Designing an antibody Fv against a Paraburkholderia OB-fold protein

How can one binding surface satisfy charged side chains, exposed backbone and hydrophobic patches at once? That is the problem posed by this site on an OB-fold nucleic acid binding domain-containing protein from Paraburkholderia. All structures and outcomes here are computed predictions, not measurements.

Target: MIVLSSDEVVLRLEHIAREEGRHTFISGRLRVDAEYVGDMGQVYFRVNGVGALRNAVIRAIDEARLNQTMMV

Starting Fv: VH: EVQLVESGGGLVQPGGSLRLSCAASGFTFDSYRANWVRQAPGKGLEWVANINAYNGKKYYVDSVRGRFTISRDNAKNSLYLQMNSLRAEDTAVYYCARREIIDLYDGFYEKFYWGQGTLVTVSS VL: DIQMTQSPSTLSASVGDRVTITCRASQSVFFDLAWYQQKPRKAPKLLIYKANQLQSGVPSRFSGSGSGTEFTLTISSLQPDDFATYYCQQYFSNPWTFGGGTKVEIK

Predicted complex (target, then binder):
């Protein structure tokens, strides 16, 4: 299994959204929606329904990973 | 479990038409691209067409553009390939195929699905 | 479209040999490369995805390596069941593209 950093997960999510038009990542309480808007050539993110920039998405994944590790 | 089953192949004369179907069970065609891939006798694998699940955009290999039409019916969980103006070089086994992405905290896991194929023979 | 160049096209080998098949992409496909085994009149069988991830139920003598533009499939000790044709496939970018295939034959 290739283990990705939170940055790399976001890069993959962006790529999937560009190729498929959109992708939704759901893990535990975290929901990240990525949507490609062809007119603007950009991928837009929402974290739990709220618009977010790339760095905020990375931080949300980092937090989800910490919470998963602490739930033993 | 998850299955893809192609049907609609057969023998047809050049210039004729056929409609291929791919029925899915265990998942729906509403999340990831669905693909047609063909293999001529003794030859390699060639991607033919796909349809985007989100926006419905259709893509074709150049050799079939204008002659083949891909479509899907989400209610019937089926993918179709309408093949018109068939040529001898379209003779092949046609597969439907799909990739599914499974999200994990530390990456992405993927599953691939292929049908068993349906033979199309274009011959006088 | 991303072109996949596979080599060799035909490979003669004996049971027990180490076999290496190469696949090159015309531009980076990251890790999004799959390897398939195909026997006559059968659908392709997935062996490897994400360049080096072994599909469930595939014998451990199969392994994959590489990233970006250069990839290899290795069979550490060829078995009678391994005489087949092998294909690489990129799935990084639409559309999917396949290598031309490598037929592994009995020497």
């Amino acid at each position: 299994m290739i283990v990705l950093s939170s940055d790399e997960v976001v890069l993959r999510l962006e790529h999937i959204a560009r190729e498929e038009g959109r992708h939704t990542f759901i893990s535990g309480r975290l929901r990240v929606d990525a949507e490609y808007v062809g007119d603007m050539g950009q991928v837009y993110f929402r974290v739990n329904g709220v618009g977010a920039l790339r760095n905020a998405v990375i931080r949300a994944i980092d937090e989800a990973r910490l919470n998963q590790t602490m739930m033993v | 479990e998850v299955q893809l089953v192609e049907s609609g192949g057969g023998l047809v004369q050049p210039g004729g038409s056929l409609r291929l179907s791919c029925a899915a069970s265990g998942f729906t065609f509403d999340s990831y691209r669905a693909n047609w891939v063909r293999q001529a006798p003794g030859k390699g694998l060639e991607w033919v067409a796909n349809i985007n699940a989100y926006n419905g955009k259709k893509y074709y290999v150049d050799s079939v553009r204008g002659r083949f039409t891909i479509s899907r019916d989400n209610a019937k969980n089926s993918l179709y390939l309408q093949m018109n103006s068939l040529r001898a070089e379209d003779t092949a086994v046609y597969y439907c195929a799909r990739r599914e992405i499974i999200d994990l905290y530390d990456g992405f896991y993927e599953k691939f699905y292929w049908g068993q194929g349906t033979l199309v023979t274009v011959s006088s | 479209d991303i072109q996949m160049t596979q080599s060799p096209s035909t490979l003669s080998a004996s049971v027990g040999d180490r076999v290496t098949i190469t696949c090159r992409a015309s531009q980076s496909v990251f890790f999004d490369l799959a390897w398939y085994q195909q026997k006559p009149r059968k659908a392709p069988k997935l062996l490897i995805y994400k360049a080096n991830q072994l599909q469930s139920g595939v014998p451990s003598r199969f392994s994959g390596s590489g990233s970006g533009t250069e990839f290899t499939l290795t069979i550490s000790s060829l078995q009678p069941d391994d005489f087949a044709t092998y294909y690489c496939q990129q799935y990084f970018s639409n559309p999917w593209t396949f290598g031309g295939g490598t037929k592994v034959e009995i020497k």

Numbering runs sequentially along each chain. Binder residues are marked heavy-chain or light-chain, and all others belong to the target. At the start, light-chain Asp32 and heavy-chain Arg99 form salt bridges with Arg12 and Glu20, respectively, on a target helix. Heavy-chain Phe108 lies against Leu4, Val9, Leu13 and Ile16.

1. Heavy-chain Asp103Gln + Tyr105Asn is worth a look, because it improves predicted binding, and it becomes the running best. In CDR-H3, glutamine trades aspartate's hydrogen bond to His23 for one to the strand backbone at Ile26. Asparagine gives up tyrosine's packing on Ser27, Ala64, Arg65 and Gln68, while heavy-chain Asp106 gains a salt bridge to Arg65. The new polar pairings may outweigh the lost packing.

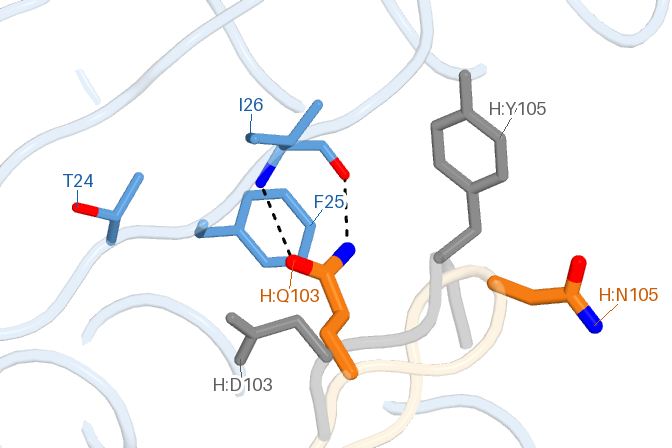
Heavy-chain Asp103Gln + Tyr105Asn near target Thr24, Phe25 and Ile26, with the old binder overlaid on the new pose, old side chains gray, new ones orange and target residues blue. Dashes in these pictures mark polar contacts in a single prediction; the discussion ignores those that don't recur across predictions.

2. Assessed with heavy-chain Tyr54Met + light-chain Phe92Glu, the binder is predicted to fall far below the running best. The CDR-H2 tyrosine normally covers Gly21 and Arg22 and hydrogen-bonds to Glu35, while the CDR-L3 phenylalanine rests on His15. Losing both rings is plausibly costly, but the mutant cannot be placed reliably, so its contacts are unknown.

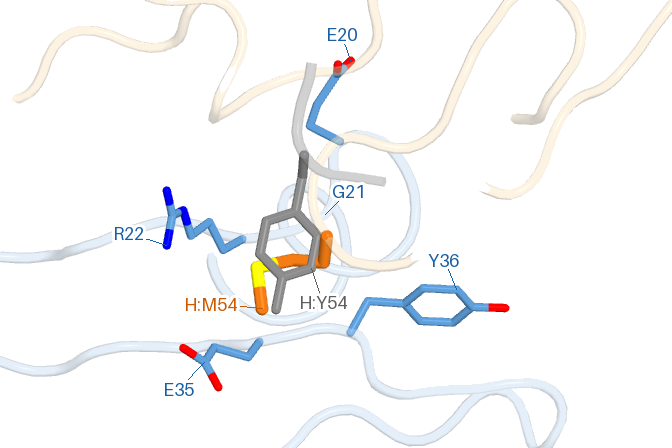
Heavy-chain Tyr54Met with target Gly21, Arg22 and Glu35.

3. In a word, the prediction for heavy-chain Gly107Gln + light-chain Asn94Ser is better, and both are kept. The CDR-H3 glutamine only grazes Ile2, Val3 and Leu4, where glycine had no stable contact. Serine preserves the CDR-L3 backbone hydrogen bond to Glu19, and heavy-chain Asn52 loses its bond to the Glu20 backbone. These contacts do not explain the gain.

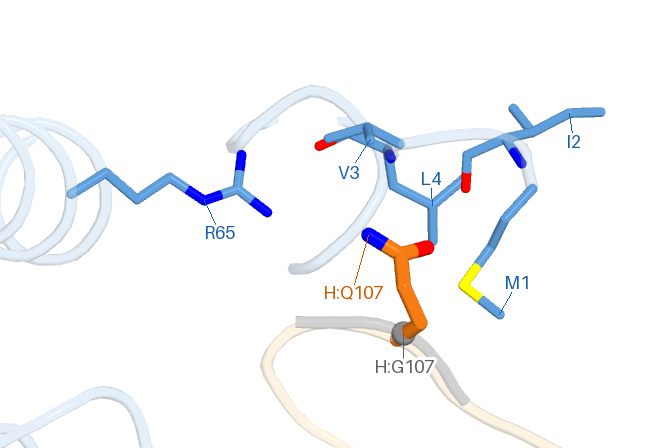
Heavy-chain Gly107Gln with target Ile2, Val3 and Leu4.

4. In the heavy-chain Lys57Arg + light-chain Ser93Lys mutant, predicted recognition about equals that of the running best, which stands. Neither basic residue at the CDR-H2 position holds onto the target. In CDR-L3, lysine merely brushes Glu19, as serine does, so a nearby opposite charge does not guarantee a salt bridge.

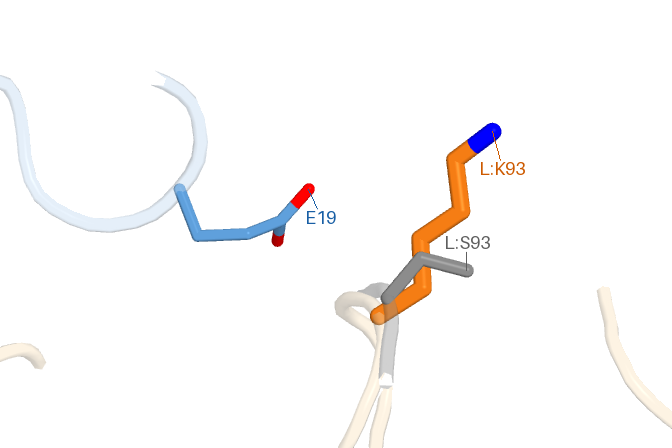
Light-chain Ser93Lys with target Glu19.

5. Heavy-chain Gln103Asn + light-chain Ser93Lys is worth a look, because it hardly moves predicted binding, and it is not kept. The shorter amide still touches Phe25 but hydrogen-bonds to His23 and the Thr24 backbone instead of the Ile26 backbone. Lysine now leans on Glu19. The strand appears to offer an amide alternative partners.

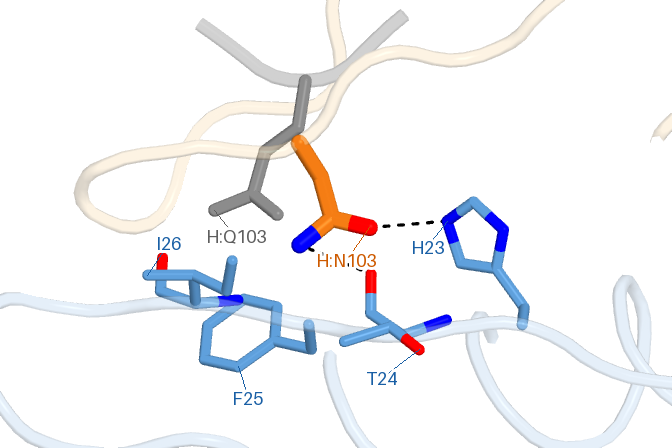
Heavy-chain Gln103Asn with target His23 through Ile26.

6. Assessed with heavy-chain Tyr32Lys + Asp106Ala, the binder is predicted to trail the running best badly. In CDR-H1, lysine keeps the Glu20 contact and replaces ring packing on His23 with a hydrogen bond. Alanine forfeits aspartate's Arg65 salt bridge, Ser27 hydrogen bond and Phe25 packing. That looks the likelier cause, although the mutations are not separated.

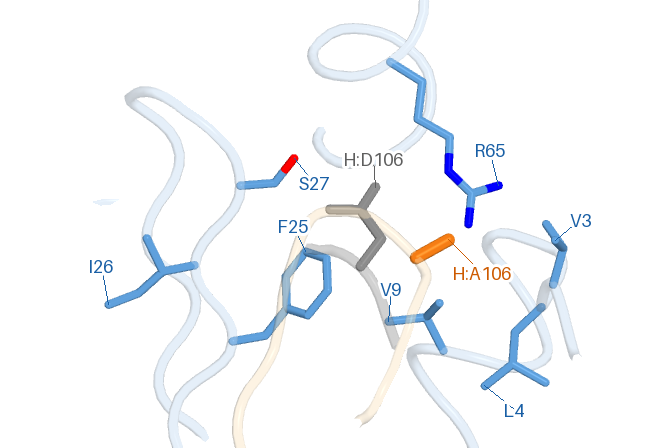
Heavy-chain Asp106Ala with target Phe25, Ser27 and Arg65.

7. In brief, the prediction for heavy-chain Tyr32Trp + Arg33Trp is far worse. The first tryptophan loses tyrosine's hold on Glu20 and His23. The second lies against Glu19 and Glu20 but lacks the hydrogen bonds previously made to both. Two bulky rings may fit poorly against this acidic helix end.

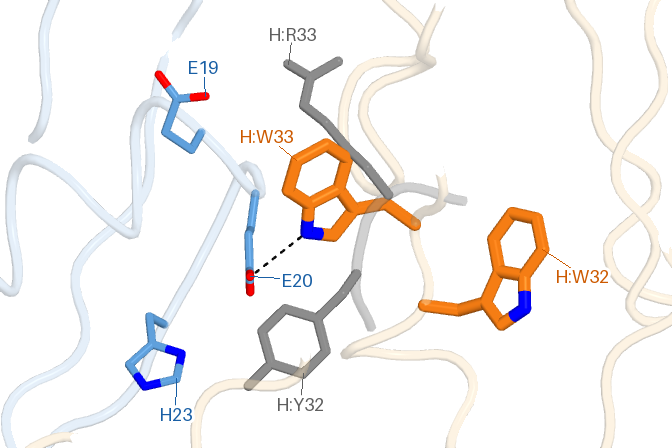
Heavy-chain Tyr32Trp + Arg33Trp with target Glu19, Glu20 and His23.

8. In the heavy-chain Arg33Ala + light-chain Phe31Leu mutant, predicted recognition improves, giving a new running best. Alanine loses arginine's bond to the Glu19 backbone but keeps its own backbone bond to Glu20, which needs no long side chain. In CDR-L1, leucine settles on Ile2, whereas phenylalanine had no lasting contact. Heavy-chain Tyr32 loses its packing, while heavy-chain Asn52 reaches Glu20 and Gly21 and heavy-chain Lys57 reaches Tyr36, suggesting that CDR-H2 seats more closely.

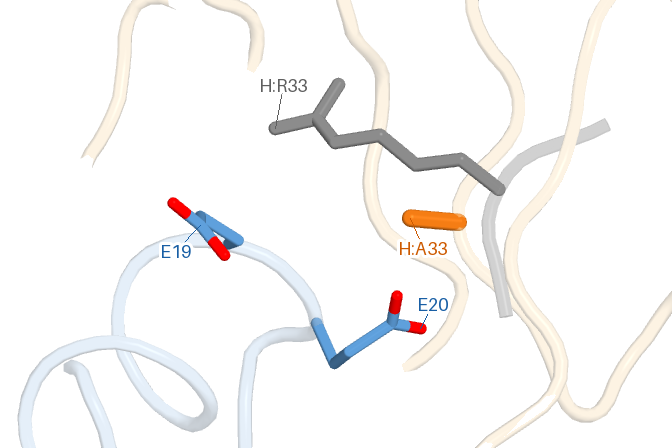
Heavy-chain Arg33Ala with target Glu19 and Glu20.

9. Heavy-chain Asn52His + light-chain Tyr91Arg is worth a look, because it impairs predicted binding. Histidine extends asparagine's packing and adds hydrogen bonds to the Arg18 and Glu19 backbone, but heavy-chain Tyr54 leaves Gly21 and heavy-chain Glu110 leaves Ile16. The CDR-L3 arginine keeps a backbone bond to Arg12, which light-chain Lys50 now approaches. Positive charge gathering near Arg12 may contribute to the loss.

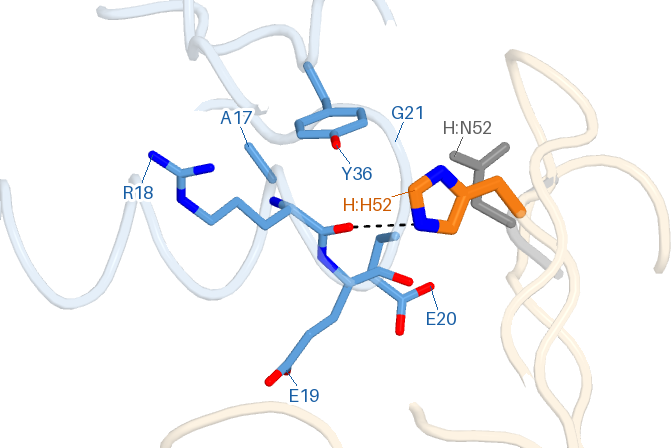
Heavy-chain Asn52His with target Arg18 through Gly21 and Tyr36.

10. Assessed with heavy-chain Tyr54Gln + light-chain Ser93Tyr, the binder is predicted to underperform the running best by a wide margin. Glutamine still covers Gly21 and Arg22 but no longer engages Glu35. The new tyrosine touches His15, as serine does, while light-chain Phe92 loses that contact. Both replacements of heavy-chain Tyr54 accompany large losses, suggesting that its ring and hydroxyl matter, though neither is tested alone.

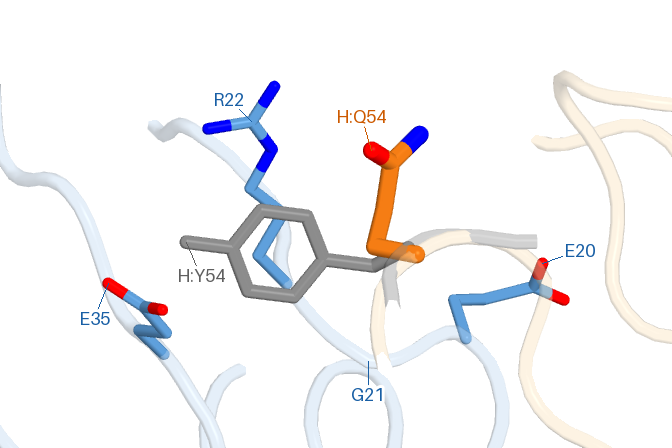
Heavy-chain Tyr54Gln with target Gly21, Arg22 and Glu35.

11. Summed up, heavy-chain Asn55Gln + Arg99Phe is predicted to be far worse. The CDR-H2 asparagine ordinarily hydrogen-bonds to the Tyr36 backbone, and the CDR-H3 arginine forms salt bridges with Glu19 and Glu20. Phenylalanine cannot balance those carboxylates, a likely penalty, but no dependable model of this complex emerges.

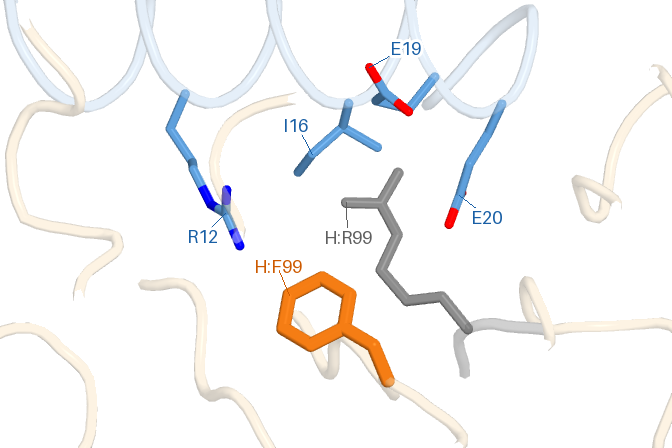
Heavy-chain Arg99Phe with target Arg12, Ile16, Glu19 and Glu20.

12. In the heavy-chain Asn52Arg + light-chain Phe92Leu mutant, predicted recognition is much poorer than in the running best. Like histidine, arginine bonds to the Arg18 and Glu19 backbone, but it abandons Gly21, and heavy-chain Ala33 and Lys57 lose packing. Leucine retains His15 without phenylalanine's Leu11 contact or backbone bond to Arg12. Again, extra hydrogen bonds seem not to repay disturbed neighbors.

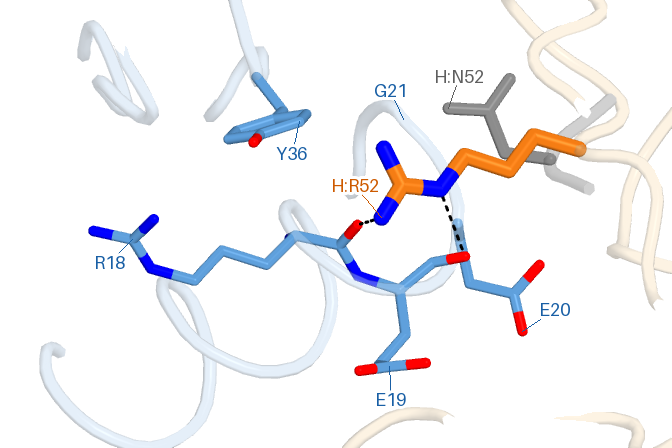
Heavy-chain Asn52Arg with target Arg18 through Gly21 and Tyr36.

13. Heavy-chain Lys57Phe + Gln103Leu is worth a look, because it sharply impairs predicted binding. Phenylalanine keeps lysine's Tyr36 contact and adds Gly38. Leucine sits against Phe25 and Ile26 but cannot reproduce glutamine's hydrogen bond, and heavy-chain Asp106 loses packing on Arg65. Covering a polar backbone group without giving it a partner may be the cost.

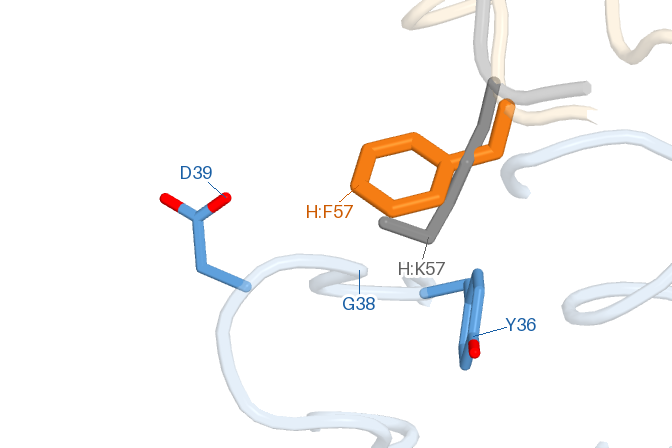
Heavy-chain Lys57Phe with target Tyr36, Gly38 and Asp39.

14. Assessed with heavy-chain Asp106Gly + Gln107Gly, the binder is predicted to do far worse than the running best. Aspartate's contacts with Phe25, Ser27 and Arg65 shrink to a backbone hydrogen bond to Arg65, and glutamine's bond to the Ile2 backbone disappears. Adjacent glycines may also make CDR-H3 more flexible and costlier to order.

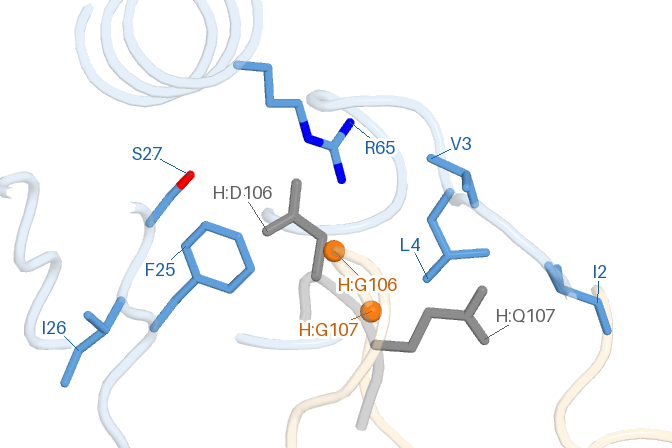
Heavy-chain Asp106Gly + Gln107Gly with target Ile2, Phe25, Ser27 and Arg65.

15. In short, the prediction for heavy-chain Ala53Arg + light-chain Ser94Tyr is much worse. The CDR-H2 arginine, like alanine, scarcely reaches the target. Tyrosine keeps serine's Glu19 contacts and adds a hydrogen bond to Glu20, but heavy-chain Ala33 loses both its bond and its packing there. The added bulk may unseat the helix end.

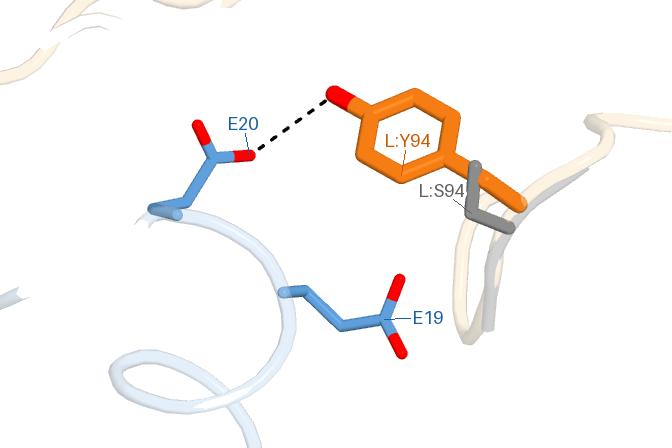
Light-chain Ser94Tyr with target Glu19 and Glu20, the old binder overlaid on the new pose.

16. In the heavy-chain Asp106Tyr + light-chain Leu31Trp mutant, predicted recognition roughly matches that of the running best, which stays. Tyrosine loses the Arg65 salt bridge but keeps the Ser27 bond, packs more widely onto Val9 and Ile61, and hydrogen-bonds to Gln68 and the Leu4 and Arg65 backbones. Tryptophan adds Leu4 to leucine's Ile2 contact. Broader contact may compensate for the missing charge pair.

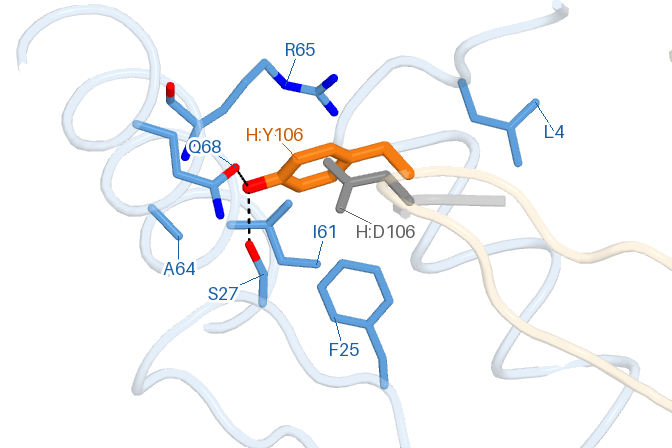
Heavy-chain Asp106Tyr with target Phe25, Ser27, Ile61, Arg65 and Gln68.

17. Light-chain Phe30Ile + Ser93Lys is worth a look, because it improves predicted binding, and both mutations are kept. In CDR-L1, isoleucine retains Glu8 but releases Leu11, while lysine touches His15 as serine did. Heavy-chain Gln107 gains a bond to the Leu4 backbone, heavy-chain Glu110 packs against Arg12, and heavy-chain Asp106 exchanges its Arg65 salt bridge for a backbone hydrogen bond. The benefit may therefore be indirect, and neither mutation can claim it alone.

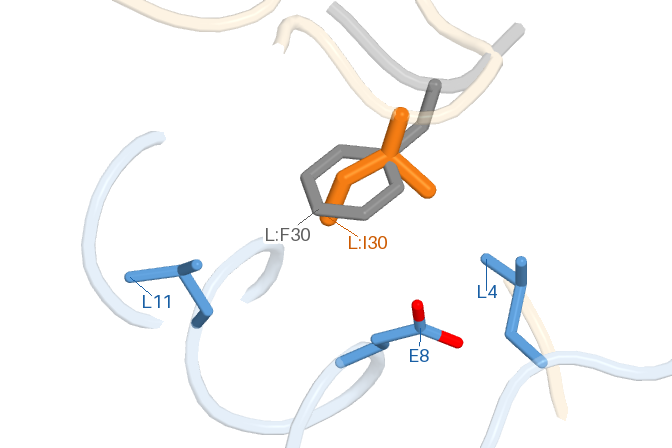
Light-chain Phe30Ile with target Leu4, Glu8 and Leu11.

This mutant is the overall best, with a confidently modelled interface and predicted binding far better than at the start. It carries heavy-chain Arg33Ala + Asp103Gln + Tyr105Asn + Gly107Gln and light-chain Phe30Ile + Phe31Leu + Ser93Lys + Asn94Ser.

Final Fv: VH: EVQLVESGGGLVQPGGSLRLSCAASGFTFDSYAANWVRQAPGKGLEWVANINAYNGKKYYVDSVRGRFTISRDNAKNSLYLQMNSLRAEDTAVYYCARREIIQLNDQFYEKFYWGQGTLVTVSS VL: DIQMTQSPSTLSASVGDRVTITCRASQSVILDLAWYQQKPRKAPKLLIYKANQLQSGVPSRFSGSGSGTEFTLTISSLQPDDFATYYCQQYFKSPWTFGGGTKVEIK

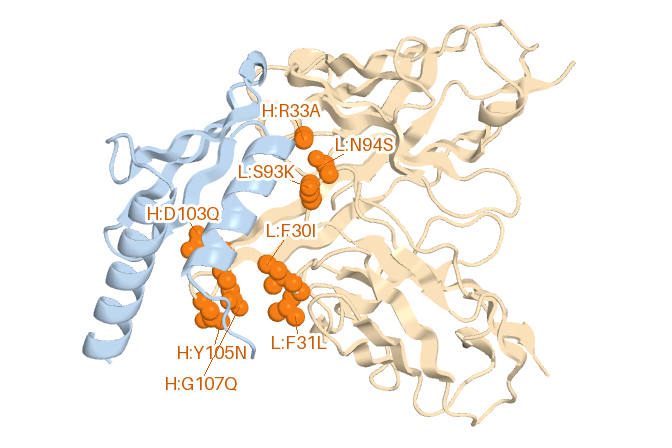
The final complex, with the target pale blue, the binder pale orange and side chains that differ from the start as orange spheres.

What does this target want? Since the mutations come in pairs, individual preferences are inferences. Along the helix, the predictions favor complementary charges: heavy-chain Arg99 for Glu19 and Glu20, and light-chain Asp32 and heavy-chain Glu110 for Arg12. Heavy-chain Ile101 and Phe108, never varied, supply hydrophobic packing around Ile16. Aromatic rings are favored at heavy-chain Tyr54, whose hydroxyl reaches Glu35, and at light-chain Phe92, beside Leu11 and His15. Exposed target backbone suits amides at heavy-chain 103 and 107, while heavy-chain 106 does best with a side chain that reaches Ser27 and Arg65, either aspartate or tyrosine.

The predictions also favor compact residues at heavy-chain 33, 52 and 53 and light-chain 94, and they accept aliphatic ones at light-chain 30 and 31. They disfavor added bulk around Glu19 and Glu20, extra positive charge near Arg12, alanine or glycine at heavy-chain 106, and hydrophobic replacements that leave a target carboxylate or backbone group without its partner.